# Fitting a helical minibinder to a bacterial cysteine methyltransferase

This site on a bacterial cysteine methyltransferase posed a problem of mixed chemistry. Aromatic rings lay close to arginines and polar amides, so a binder had to cover greasy surface without stranding groups that need water or a hydrogen-bond partner. All structures and outcomes here came from computation, not from measurement.

Target sequence: MKEPNERYRNFFHDVYEVVRLIPPGRVSTYGAIAGYLGSRQGARTVGWAMQAAHALSGPEYVPCHRVINRLGVLTGKQFFGSPTAMQEALEAEGVPIIDDQVQDFAQRFWDPSTELQA

Starting minibinder, 92 residues: NYYSYYYSYYLYKKFLELLIELGELLEQVMNEEELEEVDELVDSSDFWEELEQQLKQKKQNGKKITKKKKKKLKKAIETVKEIKEVRKEMQQ

Predicted starting complex, target first:
Amino acid sequence: MKEPNERYRNFFHDVYEVVRLIPPGRVSTYGAIAGYLGSRQGARTVGWAMQAAHALSGPEYVPCHRVINRLGVLTGKQFFGSPTAMQEALEAEGVPIIDDQVQDFAQRFWDPSTELQA
Amino acid sequence: NYYSYYYSYYLYKKFLELLIELGELLEQVMNEEELEEVDELVDSSDFWEELEQQLKQKKQNGKKITKKKKKKLKKAIETVKEIKEVRKEMQQ
């Protein structure tokens, strides 16, 4: 029978829940989130979820600015309202950005696989 | 704006359903190595253009492609094009 679209829909929901848990001043990556969720869909579907999440607001808000690529680069900045909006959001949380790169990335990195273990 | 809010939510839901459909189609027409290449594109500003080109190339290759798989590739390409149009409208 057909359950494949339910798998993807559940995955998008799970991605949103994980991203909402990233604290201000911390960042995570597409790959780390995909790995935590045990996803065969990979980093691409986390990236897709972030593109869709920009339409969410209020109680459904997803802090998309806290998700970056594995090198600490703000590759997602093109989906924000201006070329500097992603950087400005991170800087407002005390995350220093130089040349689209998160500074002190190792200290800022929030890996849900380690951060969400009880 | 009341109409603006509802139209934005409509676009979001349409975008989400297109992404779900595309994910299913890619799993049906690509192997794990090809999907890993798609994962590498997630950082790219031209992701949707590059994905569309890869699907078109795969459809046009002279290798053994079943009629069923060719139809799925055609649908995947159409889905990517529709995603690009919806994204463009969402950025208004």

In the starting model, binder helix 1 ran across target Y8, F12 and W48, helix 2 lay against target R44, and helices 3 and 4 reached target Q51. Each step altered the best design so far, called the template, and was compared with it.

## Step 1: I20V/L22Y/G23P

In binder helix 1, I20 sat against target N5, Y8, R9 and F12, L22 touched target W48, and the G23 backbone hydrogen-bonded to target Y8. Applied to this binder, I20V/L22Y/G23P yielded a far looser predicted binder and was dropped.

No reliable binding pose emerged. Proline may have disrupted the helix, although its effect could not be separated from the other changes.

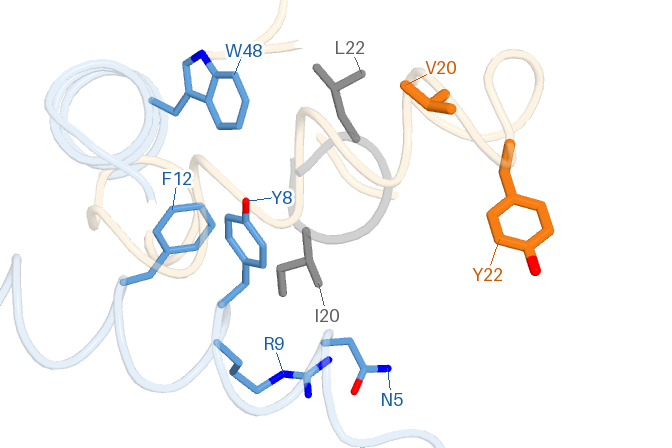
I20V and L22Y overlaid on the template's pose, with old side chains gray, new ones orange, and target N5, Y8, R9, F12 and W48 blue. Here and below, any dashes link polar atoms that lie close in one sampled model; the text follows the consensus of the predictions, so the two can differ.

## Step 2: D39Y

Binder D39, in helix 2, touched target G42 and held target R44 by a salt bridge and a hydrogen bond to its backbone. The prediction suggested that D39Y rendered the binder less potent at binding than the template, so D39 stayed.

The tyrosine lay against target R44 and W48 without either polar bond. The pose shifted, taking binder L35 and V38 off target R44. Ring packing apparently could not replace the carboxylate.

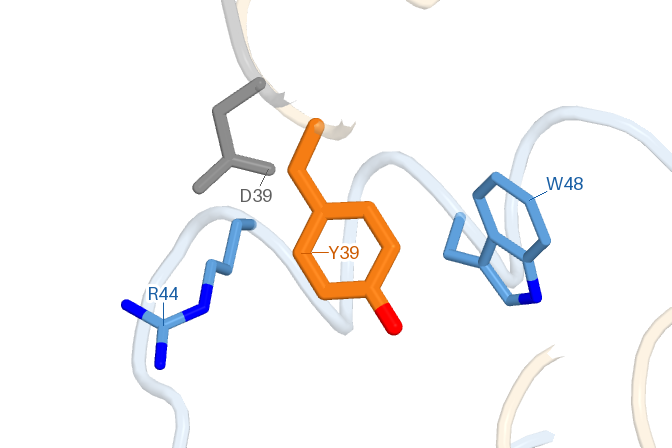
D39Y beside target R44 and W48, with the old binder overlaid on the new pose.

## Step 3: L35Y

Binder L35, a turn earlier in helix 2, rested on target R44. In the L35Y variant, the binder's predicted hold on the target was weaker, and leucine was kept.

Tyrosine still touched the same arginine, so the contacts did not explain the loss.

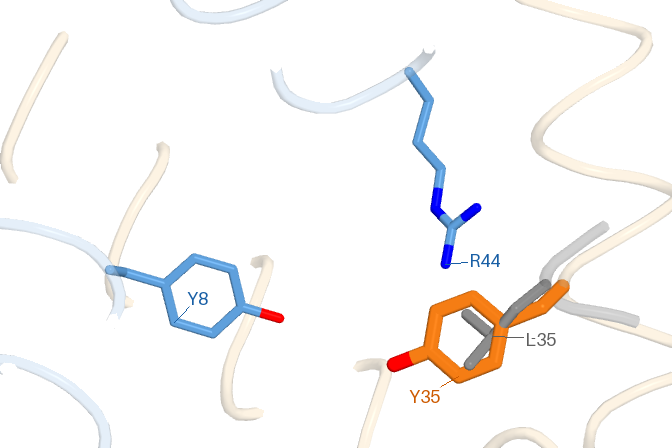
L35Y with target Y8 and R44.

## Step 4: K64G

Binder K64 sat in a loop and made no lasting contact with the target. With K64G installed, the design was predicted to be a roughly equivalent binder, and the template stood.

Glycine made no lasting contact either. The hydrogen bond from binder R87 to target Q51 disappeared, which suggested that it contributed little.

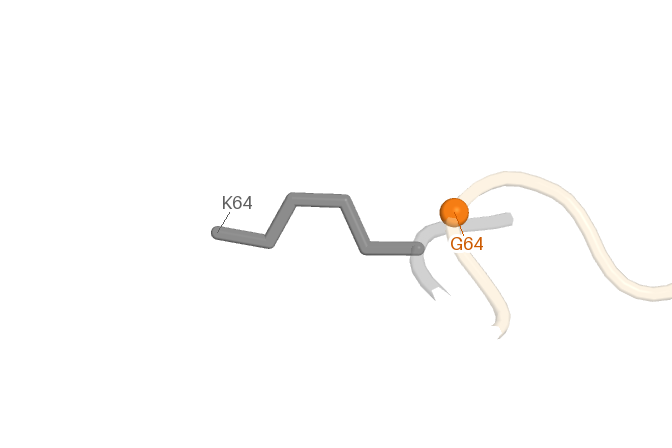
K64G, with no target residue near enough to draw.

## Step 5: D39E

D39E added a methylene to the binder side chain that engaged both the charge and the backbone of target R44. The model's output was severely impaired binding, and the change was discarded.

The variant could not be placed on the target with confidence. Since the charge was conserved, the position probably depended on aspartate's exact reach.

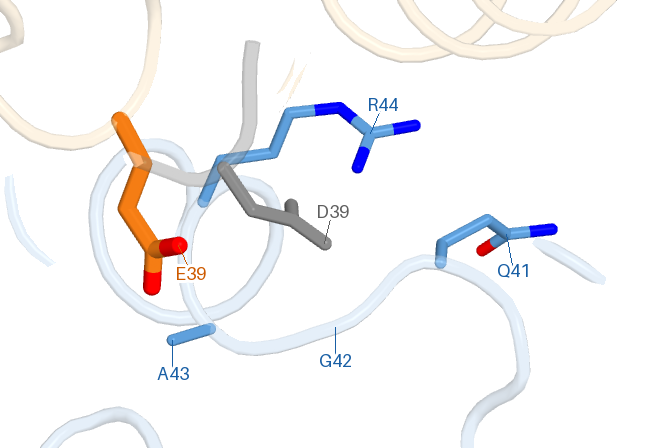
D39E with target Q41, G42, A43 and R44.

## Step 6: E17Q/W48N/R87I

Binder E17 (helix 1) formed a salt bridge with target R9. The binder's own W48 (helix 3) lay against target W48 and Q51, and binder R87 (helix 4) touched target F79; both hydrogen-bonded to target Q51. For E17Q/W48N/R87I, predicted affinity was greatly improved, and the variant became the template.

Q17 only grazed target N5 and R9, N48 kept a hydrogen bond to target Q51, and I87 lay on target F79. Binder D43 left target T75 and gained hydrogen bonds with target N69 and R70. Less bulk at position 48, or an uncharged neighbor for the phenyl ring, may have let the helices settle, but no single change could be credited.

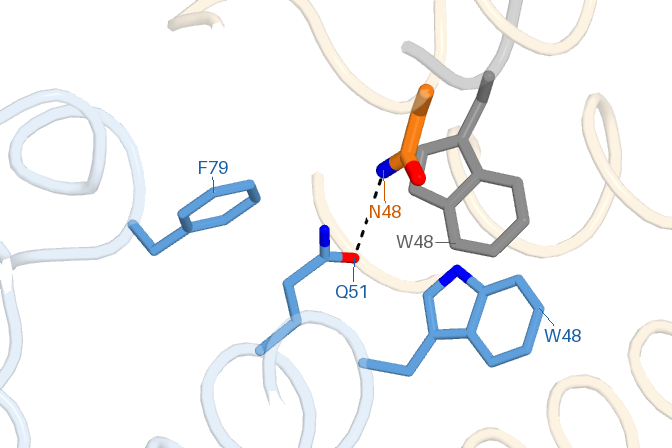
Binder W48N with target W48, Q51 and F79.

## Step 7: E24I

Binder E24, in helix 1, touched target P4 and Y8 and hydrogen-bonded to the backbone of target N5. Applied to the new template, E24I yielded a tighter predicted binder and was carried forward.

Isoleucine kept both packing contacts and gave up the hydrogen bond. The proline and tyrosine rings probably suited a hydrocarbon neighbor better than a carboxylate, which is costly to pull out of water.

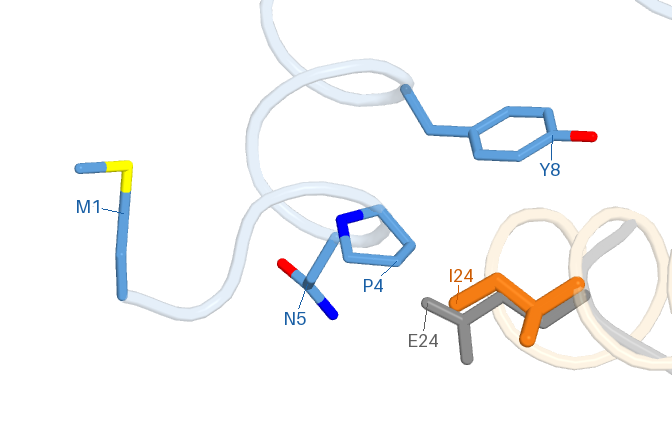
E24I with target M1, P4, N5 and Y8.

## Step 8: Y12V/E27D/D39E

In binder helix 1, Y12 covered target Y16, A52, A55 and L56, while E27 paired with target R7 and hydrogen-bonded to target Y8. Binder D39 gripped target G42, A43 and R44. By the prediction, Y12V/E27D/D39E rendered the binder far less potent at binding, and it was set aside.

V12 reached only target A55. D27 kept its hydrogen bond, and E39 still bonded to the backbone of target A43, but both salt bridges were gone. D39E had been damaging alone, and the two shortened side chains may have added to the cost.

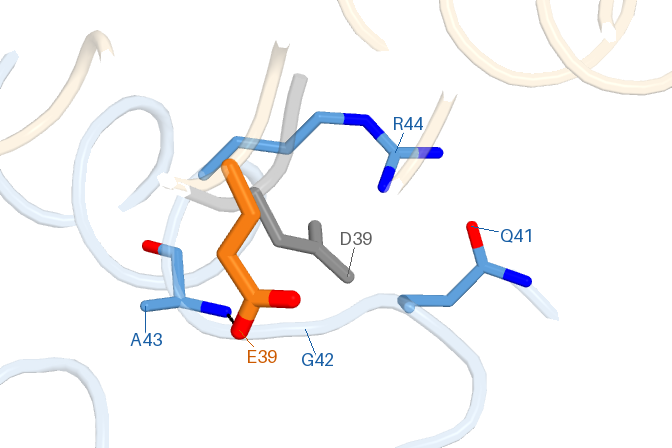
D39E beside target Q41, G42, A43 and R44.

## Step 9: L19N/I20F/L35E

In helix 1, binder L19 lay on target F12 and W48, and I20 on target N5, Y8, R9 and F12. Binder L35 touched target R44. In the L19N/I20F/L35E variant, the modelled hold on the target was far weaker, so the template was kept.

There was no dependable pose to inspect. A polar amide between aromatic rings and crowding at position 20 were both plausible causes.

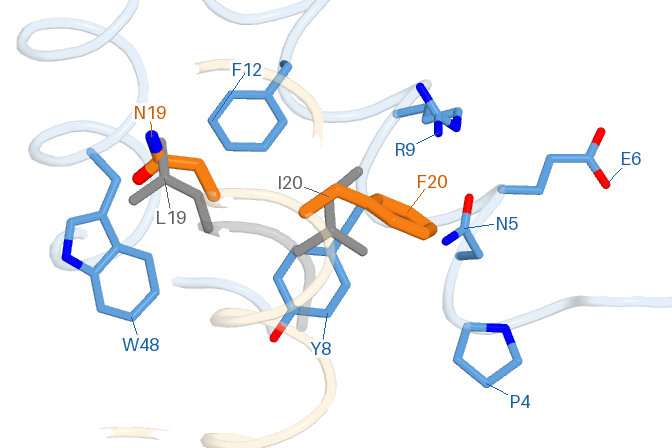
L19N and I20F overlaid on the template's pose, near target N5, Y8, R9, F12 and W48.

## Step 10: L19F

Here binder L19, which bridged target F12 and W48, was changed alone. With L19F installed, the design was predicted to be a superior binder and became the template.

Phenylalanine kept both aromatic partners and also reached target Q51 and A52. Binder F15 traded target Q51 for A55, and binder I20 lost contact with target F12. The larger ring probably filled space that leucine had left open.

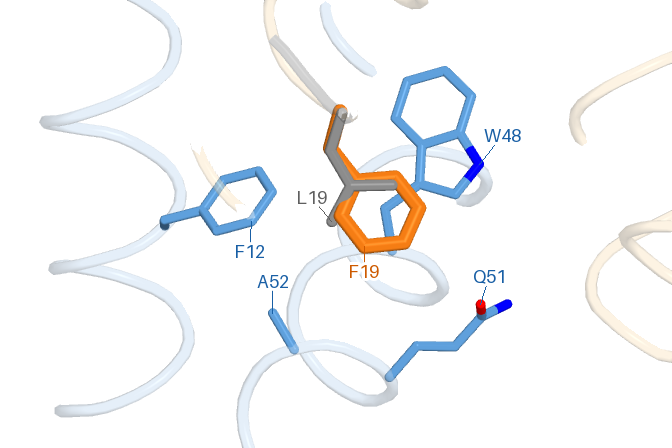
L19F with target F12, W48, Q51 and A52.

## Step 11: L16Y/G23M/D43W

In binder helix 1, L16 touched target R9 and F12, and the G23 backbone bonded to target Y8. Binder D43, in helix 2, hydrogen-bonded with target N69 and R70 and formed a salt bridge with the latter. For L16Y/G23M/D43W, the model returned greatly impaired binding, and none of the changes was kept.

Y16 gained hydrogen bonds to target N5 and R9, and M23 touched target Y8 without the backbone bond. W43 left its former partners for target Q51 and T75, while binder F19 lost target Q51 and A52. The combined bulk may have displaced better contacts than it created.

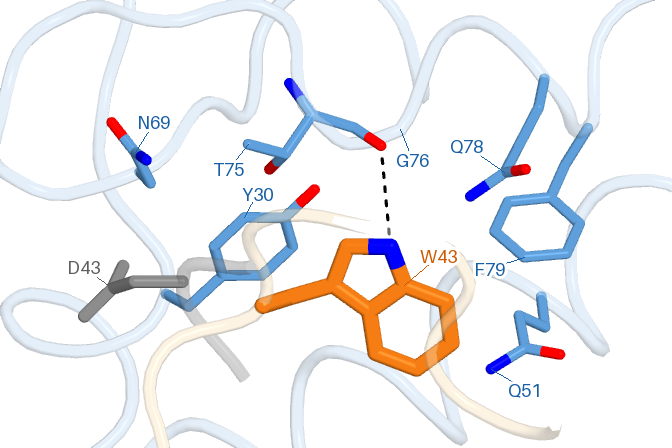
D43W with target Y30, Q51, N69, T75, Q78 and F79.

## Step 12: K84M

Binder K84, in helix 4, had no persistent partner on the target. With K84M, computed affinity was diminished versus the template, and lysine stayed.

Methionine found no partner either. Binder F15 lost its contact with target A55, but the contacts offered no direct explanation.

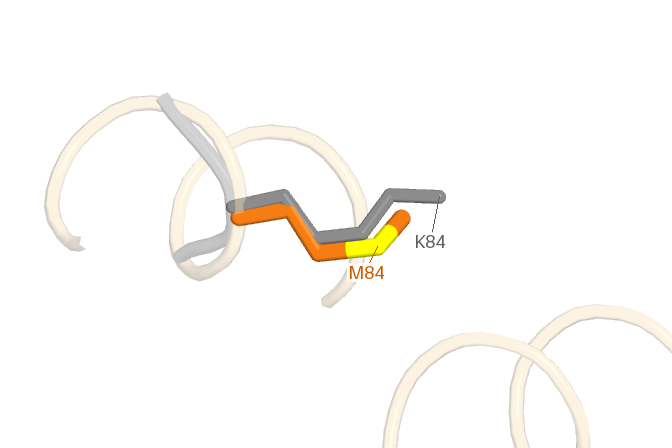
K84M, with no target residue within drawing range.

## Step 13: L22M/G23A/D39T

Binder L22 rested on target W48, G23 bonded to target Y8, and D39 held the backbone of target A43 and R44 as well as the arginine's charge. Applied together, L22M/G23A/D39T yielded a looser predicted binder and was dropped.

M22 still touched target W48, and A23 met target Y8 without the backbone bond. T39 made only a hydrogen bond to target R44, and binder F19 again lost target Q51 and A52. The missing polar bonds were a likely cause, though no change was isolated.

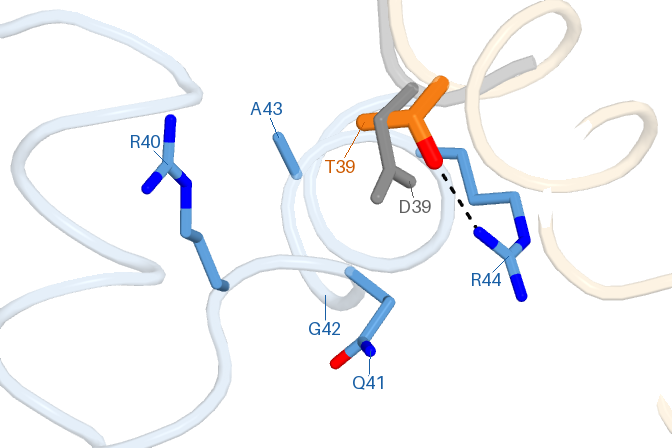
D39T with target R40, Q41, G42, A43 and R44.

## Step 14: S8G

Binder S8, early in helix 1, only brushed target A55. S8G appeared in the prediction to leave the binder about equally potent at binding, and it was not adopted.

Glycine brushed the same residue, so the serine hydroxyl seemed to add little at this edge.

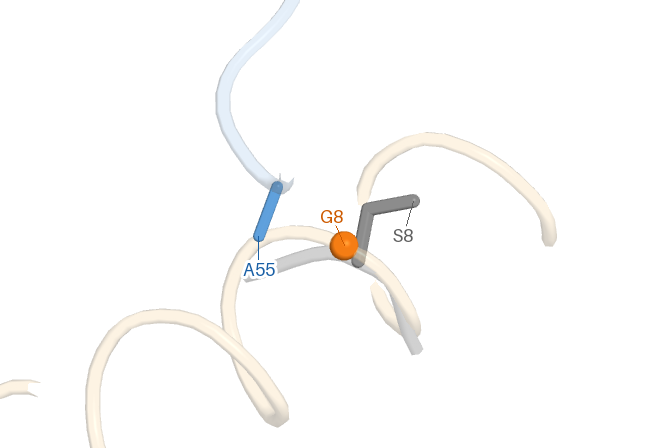
S8G beside target A55.

## Step 15: L55I

Binder L55, in helix 3, made no sustained contact with the target. In the L55I variant, the predicted hold was essentially unchanged, and the template stood.

Isoleucine also stayed off the interface, where an exchange of similar hydrocarbons was presumably easy to absorb.

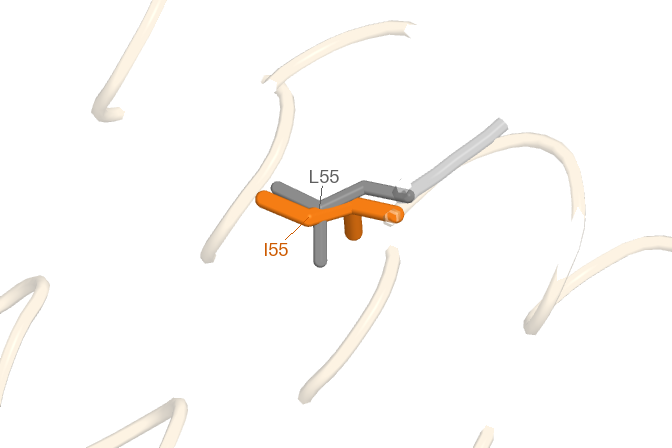
L55I, with no target residue close enough to show.

## Step 16: L16V/I20F/F47L

Binder L16 touched target R9 and F12, and I20 lay on target N5, Y8 and R9. Binder F47, in helix 3, rested on target R44 and W48. With L16V/I20F/F47L installed, the design was predicted to be a far inferior binder and was discarded.

No trustworthy pose was found. Shrinking two packing residues while enlarging another may have spoiled the fit. Both variants containing I20F lacked a reliable pose, but that change was never tested alone.

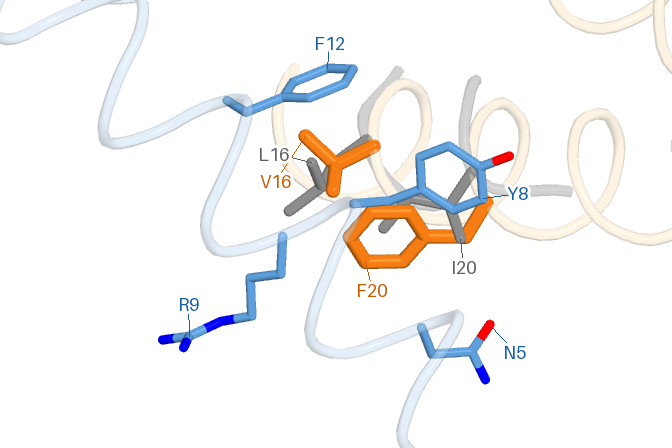
I20F and L16V with target N5, Y8, R9 and F12.

## The final design: E17Q/L19F/E24I/W48N/R87I

The best design was the template from step 10, which also carried the changes from steps 6 and 7. Its interface was modelled with confidence, and its predicted binding was far better than at the start.

Final sequence: NYYSYYYSYYLYKKFLQLFIELGILLEQVMNEEELEEVDELVDSSDFNEELEQQLKQKKQNGKKITKKKKKKLKKAIETVKEIKEVIKEMQQ

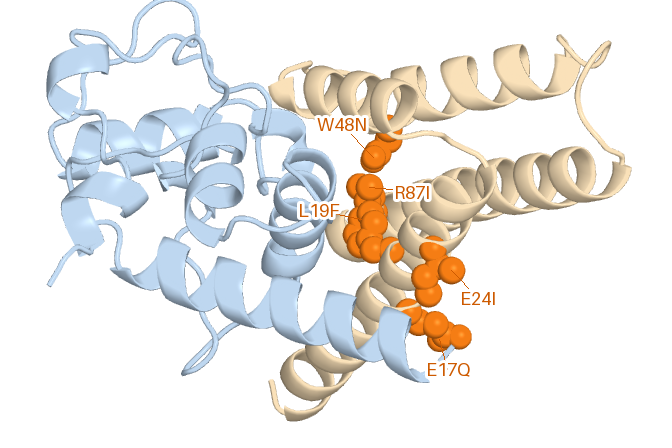
The final complex, with the target pale blue, the binder pale orange and the side chains that differ from the start as orange spheres.

## What this target wanted from a binder

The predictions favored a hydrophobic face on binder helix 1, with phenylalanine at 19 against target F12 and W48 and isoleucine at 24 against target P4 and Y8. Binder Y12, F15, L16, I20, L22, L26 and F47 completed the packing, and G23 and E27 bonded to target Y8, though none of these was tested alone.

On binder helix 2, they favored aspartate at 39 to meet the backbone and charge of target R44, and leucine over tyrosine at 35. Binder D43 supplied polar contacts to target N69 and R70. Binder Q17, N48 and I87 were favored as a set.

The predictions argued against replacing binder D39, even with glutamate, and against K84M despite its lack of contacts. Combined changes also cautioned, less specifically, against replacing binder G23, resizing I20, putting a polar residue at 19 or adding bulk at 43.